Mutations in a nanobody designed against an ABM domain-containing protein

The target, an ABM domain-containing protein from the Terrabacteria group, had the sequence: MFVKVYQYHIETGKEQEFIEIQEKAAEIYRKYVDFHTAYLKSNDDPTKWMEISWYGSEKIYEKSISIINEQKEIQELYKRFQSVLASDKHEISEENFSQIKEI

The binder, a nanobody (VHH), began as: QVQLVETGGGLVQPGGSLRLSCTASGFTFSNYVMNWVRQAPGKGLEWLSGIQGDSGFTSYADSVKGRFTISRDNAKNTLYLQMNSLQPDDTAVYFCARSRTLFFSTSTNGLKYWGQGTQVTVSS

A model of the two together, with the target as the first chain:
């Protein structure tokens, strides 16, 4: 499976809005691609989050994301997501993996 | 088909200025974060700056903050980089780039679409 990992920081007091944005985005994504996502909150830094998503393959992801990016509602949700990031830590880290084994 | 074409590179003396342009086609330009990236001779890729489509939110790498200014003209599908106070260490090929997603990232890992680059040489 193709695995996409994001790390980012959510502004204190905006976690509920952040979760709403992610739930709405997932509803749109599921129209175009099968995937699973886990959201992890750091125990050491309460603003730090990790988003881990599993897709069938990189090719499936690439085809789907090209269509999804053009959806007006996704573009609006993404702007809202930018607004819930911590103001002093706006960067989003991205790294991609191939899942080799699951035990 | 996504196309990005950089122009405005050249030879400039230390302390000089240049303005780079990147003309975009094949996608809805105003919806995407646009980025400038450079590669110095024998070095890896360095993300320099990004600008969000409609909101105008910008971010800069520490190495260029205060000297470089990113801007865009959505009506002309054009991205700009105003480079001031250029130094020999700014000598590089400069690329315009767009990500796969709508996410604003300060790294090159998510950049899918690249121009051919334009050479900037800072030398006396």
């Amino acid at each position: 499976m193709f695995v996409k990992v994001y790390q980012y920081h959510i502004e204190t007091g905006k976690e509920q809005e952040f979760i709403e944005i992610q739930e709405k985005a997932a509803e749109i994504y599921r129209k175009y691609v099968d995937f699973h996502t886990a959201y992890l909150k750091s125990n050491d830094d309460p603003t730090k989050w990790m988003e881990i998503s599993w897709y069938g393959s990189e090719k499936i992801y690439e085809k789907s994301i090209s269509i999804i990016n053009e959806q007006k509602e996704i573009q609006e949700l993404y702007k809202r997501f930018q607004s819930v990031l911590a103001s002093d830590k706006h960067e989003i880290s991205e790294e991609n993996f191939s899942q080799i084994k699951e035990i | 088909q996504v196309q990005l074409v950089e122009t405005g590179g050249g030879l400039v003396q230390p302390g000089g200025s240049l303005r780079l342009s990147c003309t975009a086609s094949g996608f809805t330009f105003s919806n995407y974060v646009m980025n400038w990236v450079r590669q110095a001779p024998g070095k890896g890729l360095e993300w320099l700056s990004g600008i969000q489509g409609d909101s105008g939110f910008t971010s800069y790498a520490d190495s260029v903050k205060g000297r470089f200014t990113i801007s865009r003209d959505n009506a002309k599908n054009t991205l700009y980089l105003q480079m001031n106070s250029l130094q020999p260490d700014d000598t590089a090929v400069y690329f315009c780039a767009r990500s796969r997603t709508l996410f604003f990232s300060t790294s090159t890992n998510g950049l899918k679409y690249w121009g051919q680059g334009t050479q900037v040489t800072v030398s006396s």

The site combined target helices, bearing acidic E58 and E62 and aromatic Y78 and F81, with strand residues such as Y6 and a loop-to-strand stretch from H90 to E94. The nanobody engaged it mainly through CDR3, its third binding loop, with further contacts from CDR1 and CDR2. Both chains are numbered sequentially, without an antibody scheme.

All structures and binding outcomes described here were computed, not measured. At each step, a script mutated the baseline, the best design up to that point, and the variant was compared with it.

1. L102Y replaced a CDR3 leucine that lay against target N69, I74, Q75 and Y78 and hydrogen-bonded to Y78 through its backbone. Predicted affinity decreased, and the leucine stayed. The variant could not be placed reliably, possibly because tyrosine was too bulky for this helical surface.

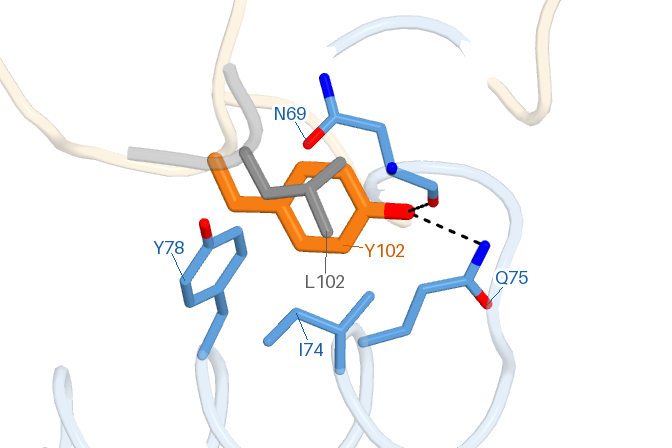
L102Y is shown beside target N69, I74, Q75 and Y78, with the old side chain in gray, the new one in orange and target residues in blue. Each close-up shows one of several predicted models, with close polar atoms joined by dashes; some don't hold up in repeat predictions, and the text doesn't count them.

2. F103I/T106I/K112Y altered three CDR3 residues: F103 rested against target Y6, Y78, F81 and I92, T106 against target E91, and K112 against target E62. Predicted binding was greatly improved, and the variant became the baseline. The new side chains kept these partners except F81. Binder Y113 gained a hydrogen bond to target E62, while binder F57 lost contact with target H90. The new tyrosine may have helped position its neighbour, although this step alone could not apportion the credit.

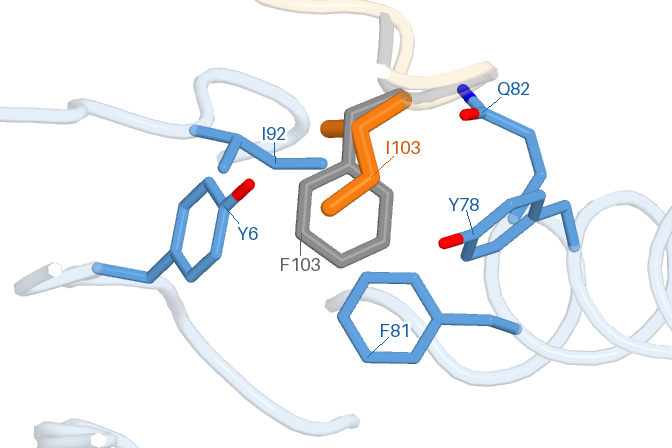
F103I is shown among target Y6, Y78, F81, Q82 and I92.

3. Q52W/R100Y/S107L exchanged a CDR3 arginine that formed salt bridges with target E58 and E62, lay against Y61 and bonded through its backbone to N69. Binder Q52, in CDR2, only grazed target Q82, as binder S107 did target I92 and E94. Predicted affinity decreased sharply, and the baseline stood. No dependable model of the complex emerged. Lost charge pairing was a plausible cause, as was added bulk at the other two positions.

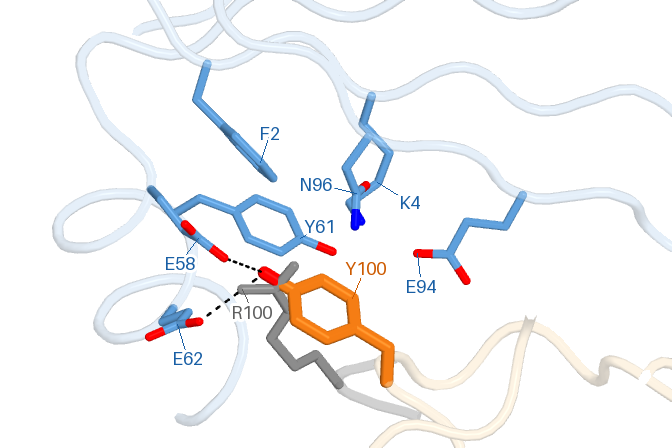
R100Y appears with target K4, E58, Y61 and E62.

4. In N31S/S105V/I106T, the outgoing CDR1 asparagine had hydrogen-bonded to target E70 and the serine to the backbone of target I92, while the isoleucine had touched target E91. Predicted binding was essentially unchanged, so the baseline was kept. Binder S31 only brushed target Q75, V105 lay against target I92 and E94, and T106 retained target E91 while forming a backbone-to-backbone bond with I92. The new contacts may have offset the lost hydrogen bonds.

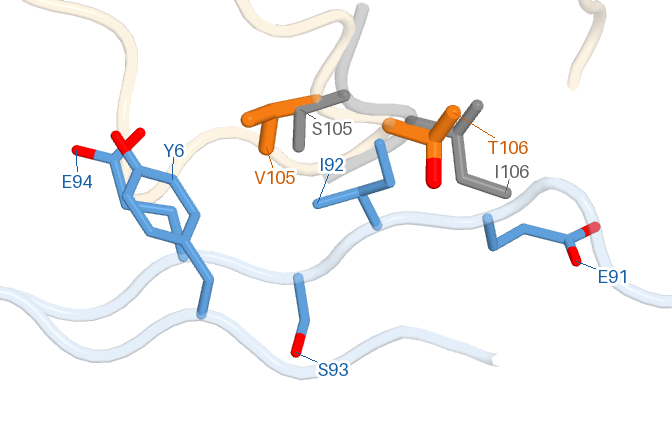
S105V and I106T are drawn with target Y6 and E91 to E94.

5. I103F/Y112K restored two starting residues, replacing an isoleucine that touched target Y6, Y78 and I92 and a tyrosine that rested on target E62. A large decrease in predicted affinity followed, and the pair was dropped. Binder F103 met target Y6, F81 and I92, and binder N109 bonded to the backbone of target E94. However, K112 scarcely reached target E62, and binder Y113 lost its bond to that glutamate, suggesting that the cost lay there.

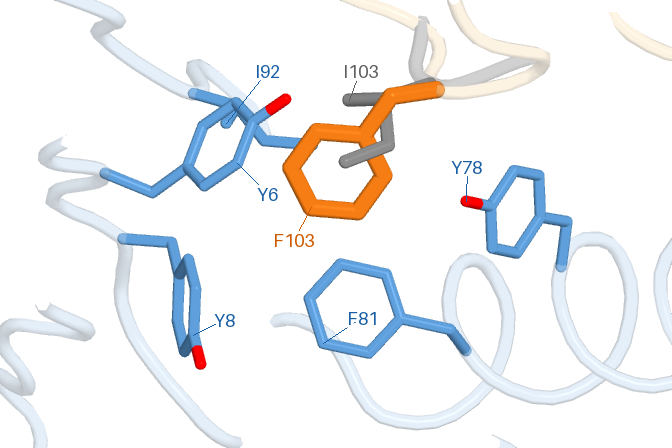
I103F is shown with target Y6, Y8, Y78, F81 and I92.

6. I103F alone changed the residue facing target Y6, Y78 and I92. Predicted affinity stayed about level, and the baseline kept isoleucine. The ring also reached target F81, while binder T101 lost contact with target I65. Since phenylalanine was tolerated, the loss in step 5 pointed to Y112K. Tyrosine's broad ring apparently served better beside target E62 than a flexible lysine, despite lysine's complementary charge.

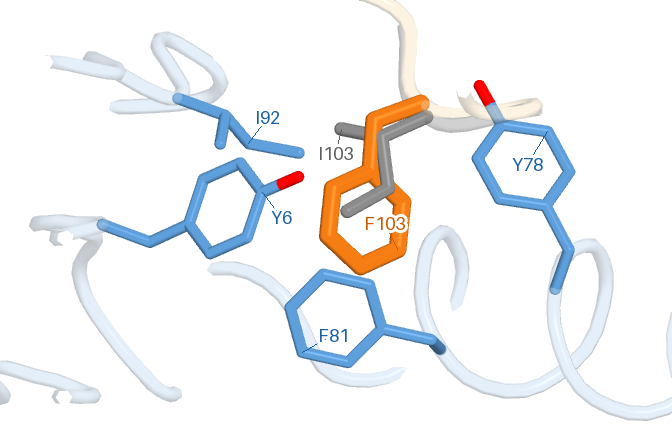
I103F appears among target Y6, Y78, F81 and I92.

7. F57N/I106R/G110Y replaced a CDR2 phenylalanine with no persistent target contact, the isoleucine on target E91, and a CDR3 glycine that grazed target E94. Predicted binding was reduced, and none was retained. Binder Y110 lay against target E94, but N57 found no lasting partner and R106 hardly met target E91 despite their opposite charges. Lost packing at 106 or lost glycine flexibility may have contributed.

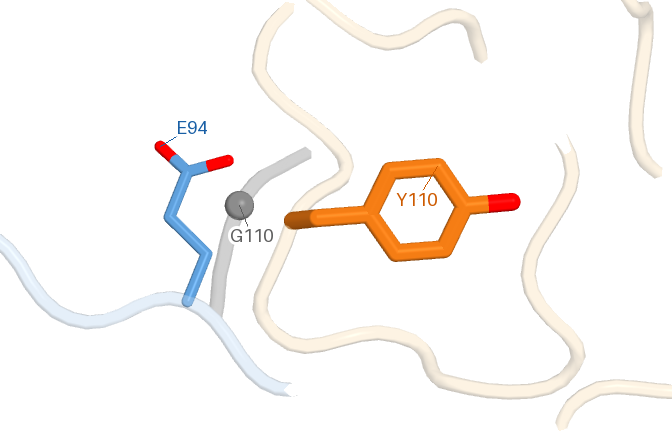
G110Y is drawn beside target E94.

8. F104I/S105F/Y113R involved three CDR3 residues: F104 lightly touched target Q82 and I92, S105 bonded to the backbone of target I92, and Y113 bonded to target E62. Predicted affinity decreased steeply, leaving the baseline in place. The variant's position on the target was uncertain. Replacing two hydrogen-bonding hydroxyl groups could explain the loss, but no mutation was tested separately.

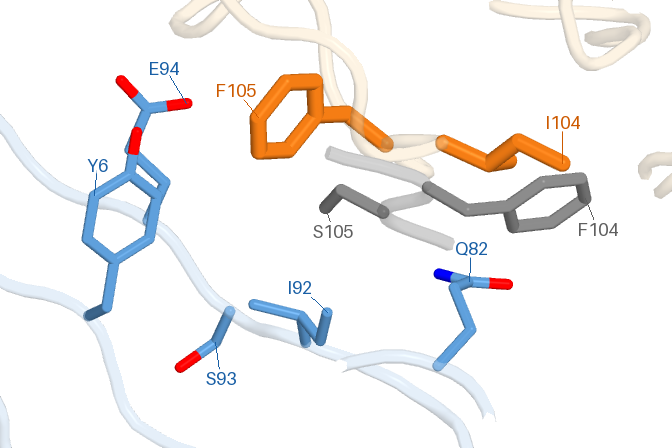
S105F and F104I are shown with target Y6, Q82 and I92 to E94.

9. I103T/S107L/L111R changed the isoleucine against target Y6, Y78 and I92, the serine skimming target I92 and E94, and a CDR3 leucine without a regular target partner. Predicted binding was much reduced, and the variant was discarded. It gave no trustworthy bound structure. A small, polar threonine probably suited the aromatic patch poorly, though the other mutations may also have mattered.

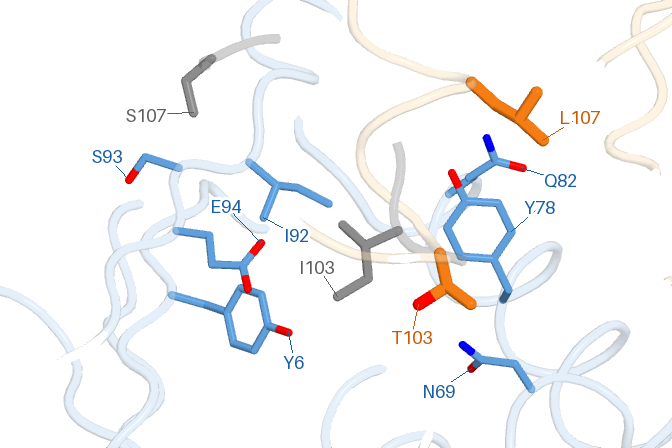
I103T and S107L appear with target Y6, Y78, I92 and E94.

10. Q52F/D54T/R100A substituted the glutamine near target Q82, a CDR2 aspartate salt-bridged to target K79, and the arginine paired with target E58 and E62. The decrease in predicted affinity was large, and the baseline remained. New contacts could not be assigned, but removing salt bridges from two loops at once offered a likely explanation.

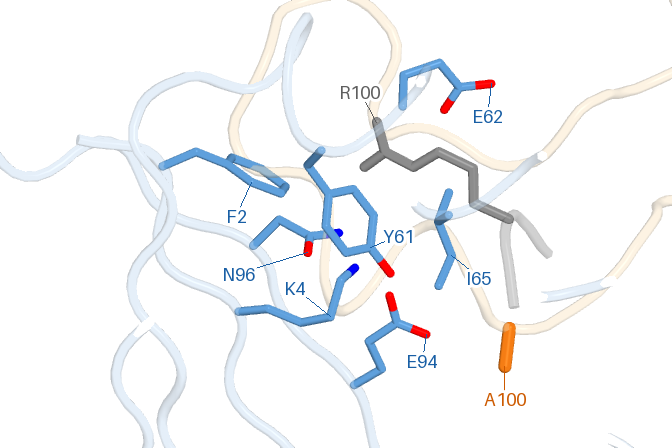
R100A, with the variant laid onto the baseline's pose, is shown near target K4, Y61, E62 and I65.

11. R100D reversed the charge of the residue that bridged target E58 and E62 and lay close to the positive target K4. Predicted binding was severely reduced, so arginine was kept. No reliable complex was obtained. Aspartate was presumably repelled by the two glutamates, which would have outweighed any attraction to the lysine.

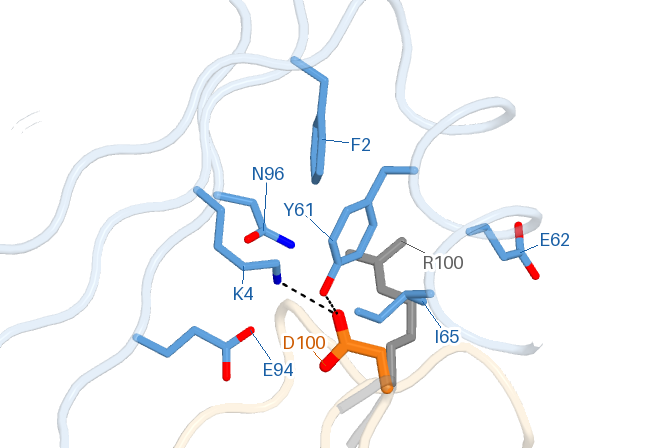
R100D is drawn with target K4, Y61, E62 and E94.

12. L102D/I103F changed adjacent residues, the leucine on target N69, Q75 and Y78 and the isoleucine on target Y6, Y78 and I92. Predicted affinity decreased greatly, and the pair was not adopted. The binding geometry was unresolved. Because I103F alone had been neutral, L102D was implicated, probably because it put a charge where a nonpolar side chain had fitted.

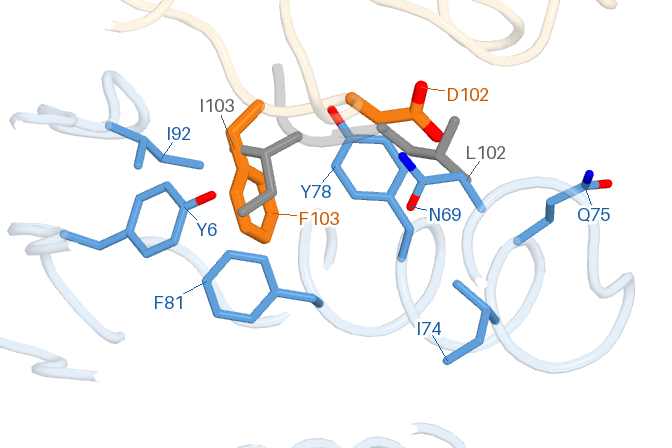
L102D and I103F are shown with target Y6, N69, Q75, Y78, F81 and I92.

13. D54V/R100G/Y112K replaced the salt-bridge partners of target K79, E58 and E62, along with the tyrosine resting on E62. Predicted binding was strongly reduced, and the baseline held. The variant had no well-defined placement. Y112K had already appeared costly, and the loss of charge pairs and a more flexible CDR3 may have compounded it.

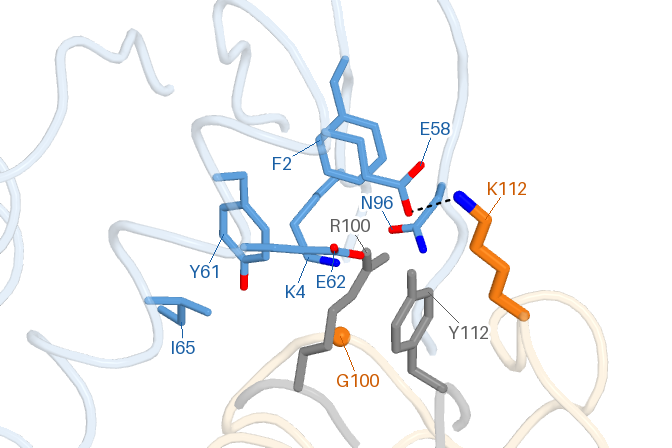
R100G and Y112K appear with target K4, E58, Y61, E62 and I65.

14. N31M/Y32H/R100Q altered two CDR1 residues, hydrogen-bonded to target E70 and N69 respectively, and the arginine bridging target E58 and E62. Predicted affinity decreased, and the mutations were set aside. Binder M31 lay against target Q75, H32 only skimmed target N69 and E70, and T101 gained a bond to target Y6. Binder Q100 kept contact with target Y61 and the backbone bond to N69 but formed no salt bridges. Their absence, or the looser hold at position 32, could account for the result.

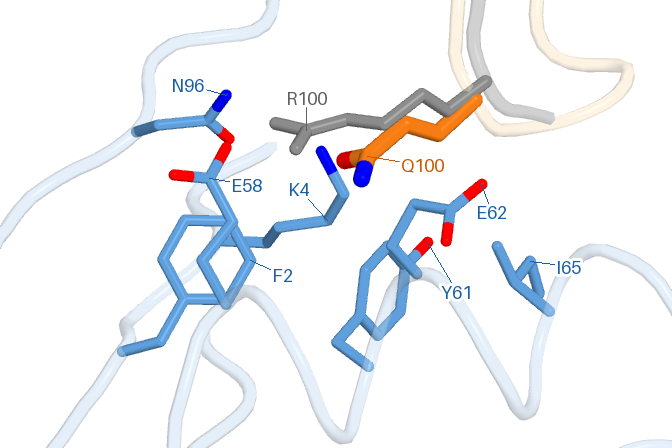
R100Q is drawn among target K4, E58, Y61, E62 and I65.

15. N31T/I103F replaced the asparagine bonded to target E70 and the isoleucine against target Y6, Y78 and I92. Predicted binding was improved, and both mutations entered the baseline. Binder F103 added target F81, while T31 made only glancing contact with target N69, E70 and Q75. Binder N109 settled against target E94 and bonded to its backbone, and binder T101 left target I65. Comparison with step 6 suggested that N31T made the difference in this background, although its own contacts did not explain why.

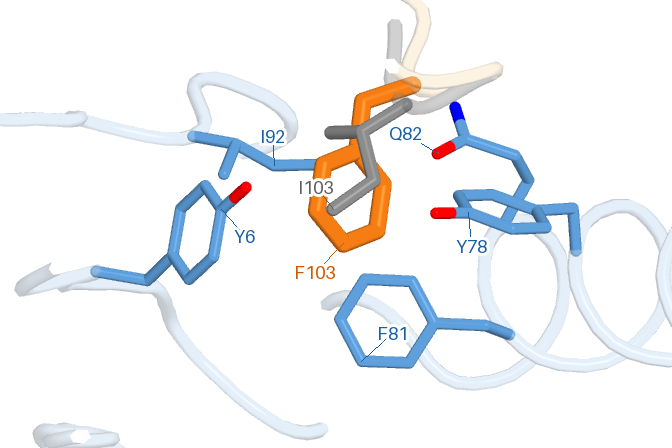
I103F is shown beside target Y6, Y78, F81, Q82 and I92.

16. N109S shortened a CDR3 residue that lay against target S93 and E94 and bonded to the E94 backbone. Predicted affinity increased, and the mutation was carried forward. Serine preserved those interactions, while binder S105 gained packing and a backbone-to-backbone bond with target I92. The smaller side chain may have let CDR3 sit more closely along this stretch.

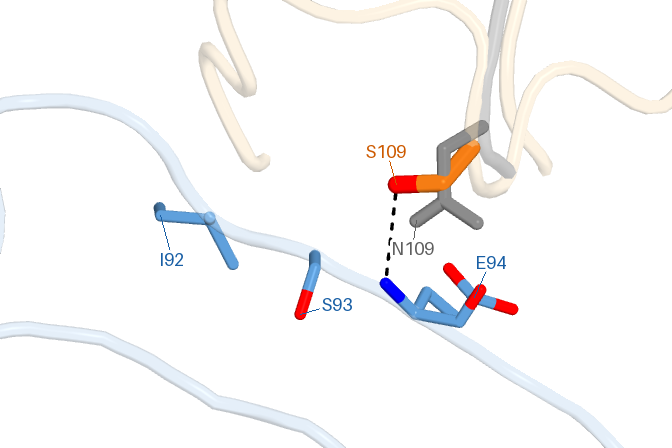
N109S appears with target I92, S93 and E94.

The best design overall, from step 16, differed from the start by N31T/T106I/N109S/K112Y and had greatly increased predicted affinity. Its sequence was: QVQLVETGGGLVQPGGSLRLSCTASGFTFSTYVMNWVRQAPGKGLEWLSGIQGDSGFTSYADSVKGRFTISRDNAKNTLYLQMNSLQPDDTAVYFCARSRTLFFSISTSGLYYWGQGTQVTVSS

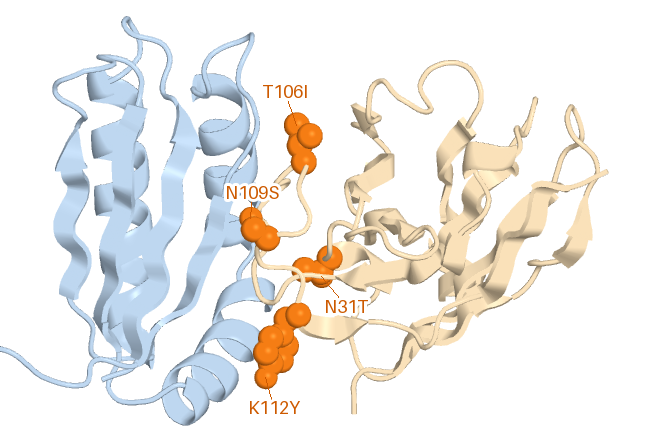
The whole final complex is shown with the target in pale blue, the binder in pale orange and the side chains that differ from the start as orange spheres.

In this confidently modelled complex, CDR3 carried most of the interface. Facing target E58 and E62, the predictions favored arginine at binder position 100 and tyrosine at 112, with binder Y113 supplying a hydrogen bond. Around target Y78 they favored nonpolar side chains: leucine at 102, and phenylalanine or isoleucine at 103. Along target H90 to E94, binder serines at 105, 107 and 109 bonded to the backbone, although only serine at 109 was supported by a single mutation. Position 106 appeared to accept isoleucine or threonine. Outside CDR3, the predictions favored threonine at 31 alongside F103, and the model paired binder T28, Y32 and D54 with target E70, N69 and K79, respectively.

The predictions argued against aspartate at binder position 100, tyrosine or aspartate at 102, and lysine at 112. Every variant lacking R100 had reduced predicted binding. With less certainty, because they came only in combinations, they also disfavored threonine at 103, bulky residues at 105 or 107, and the removal of binder D54 or Y113.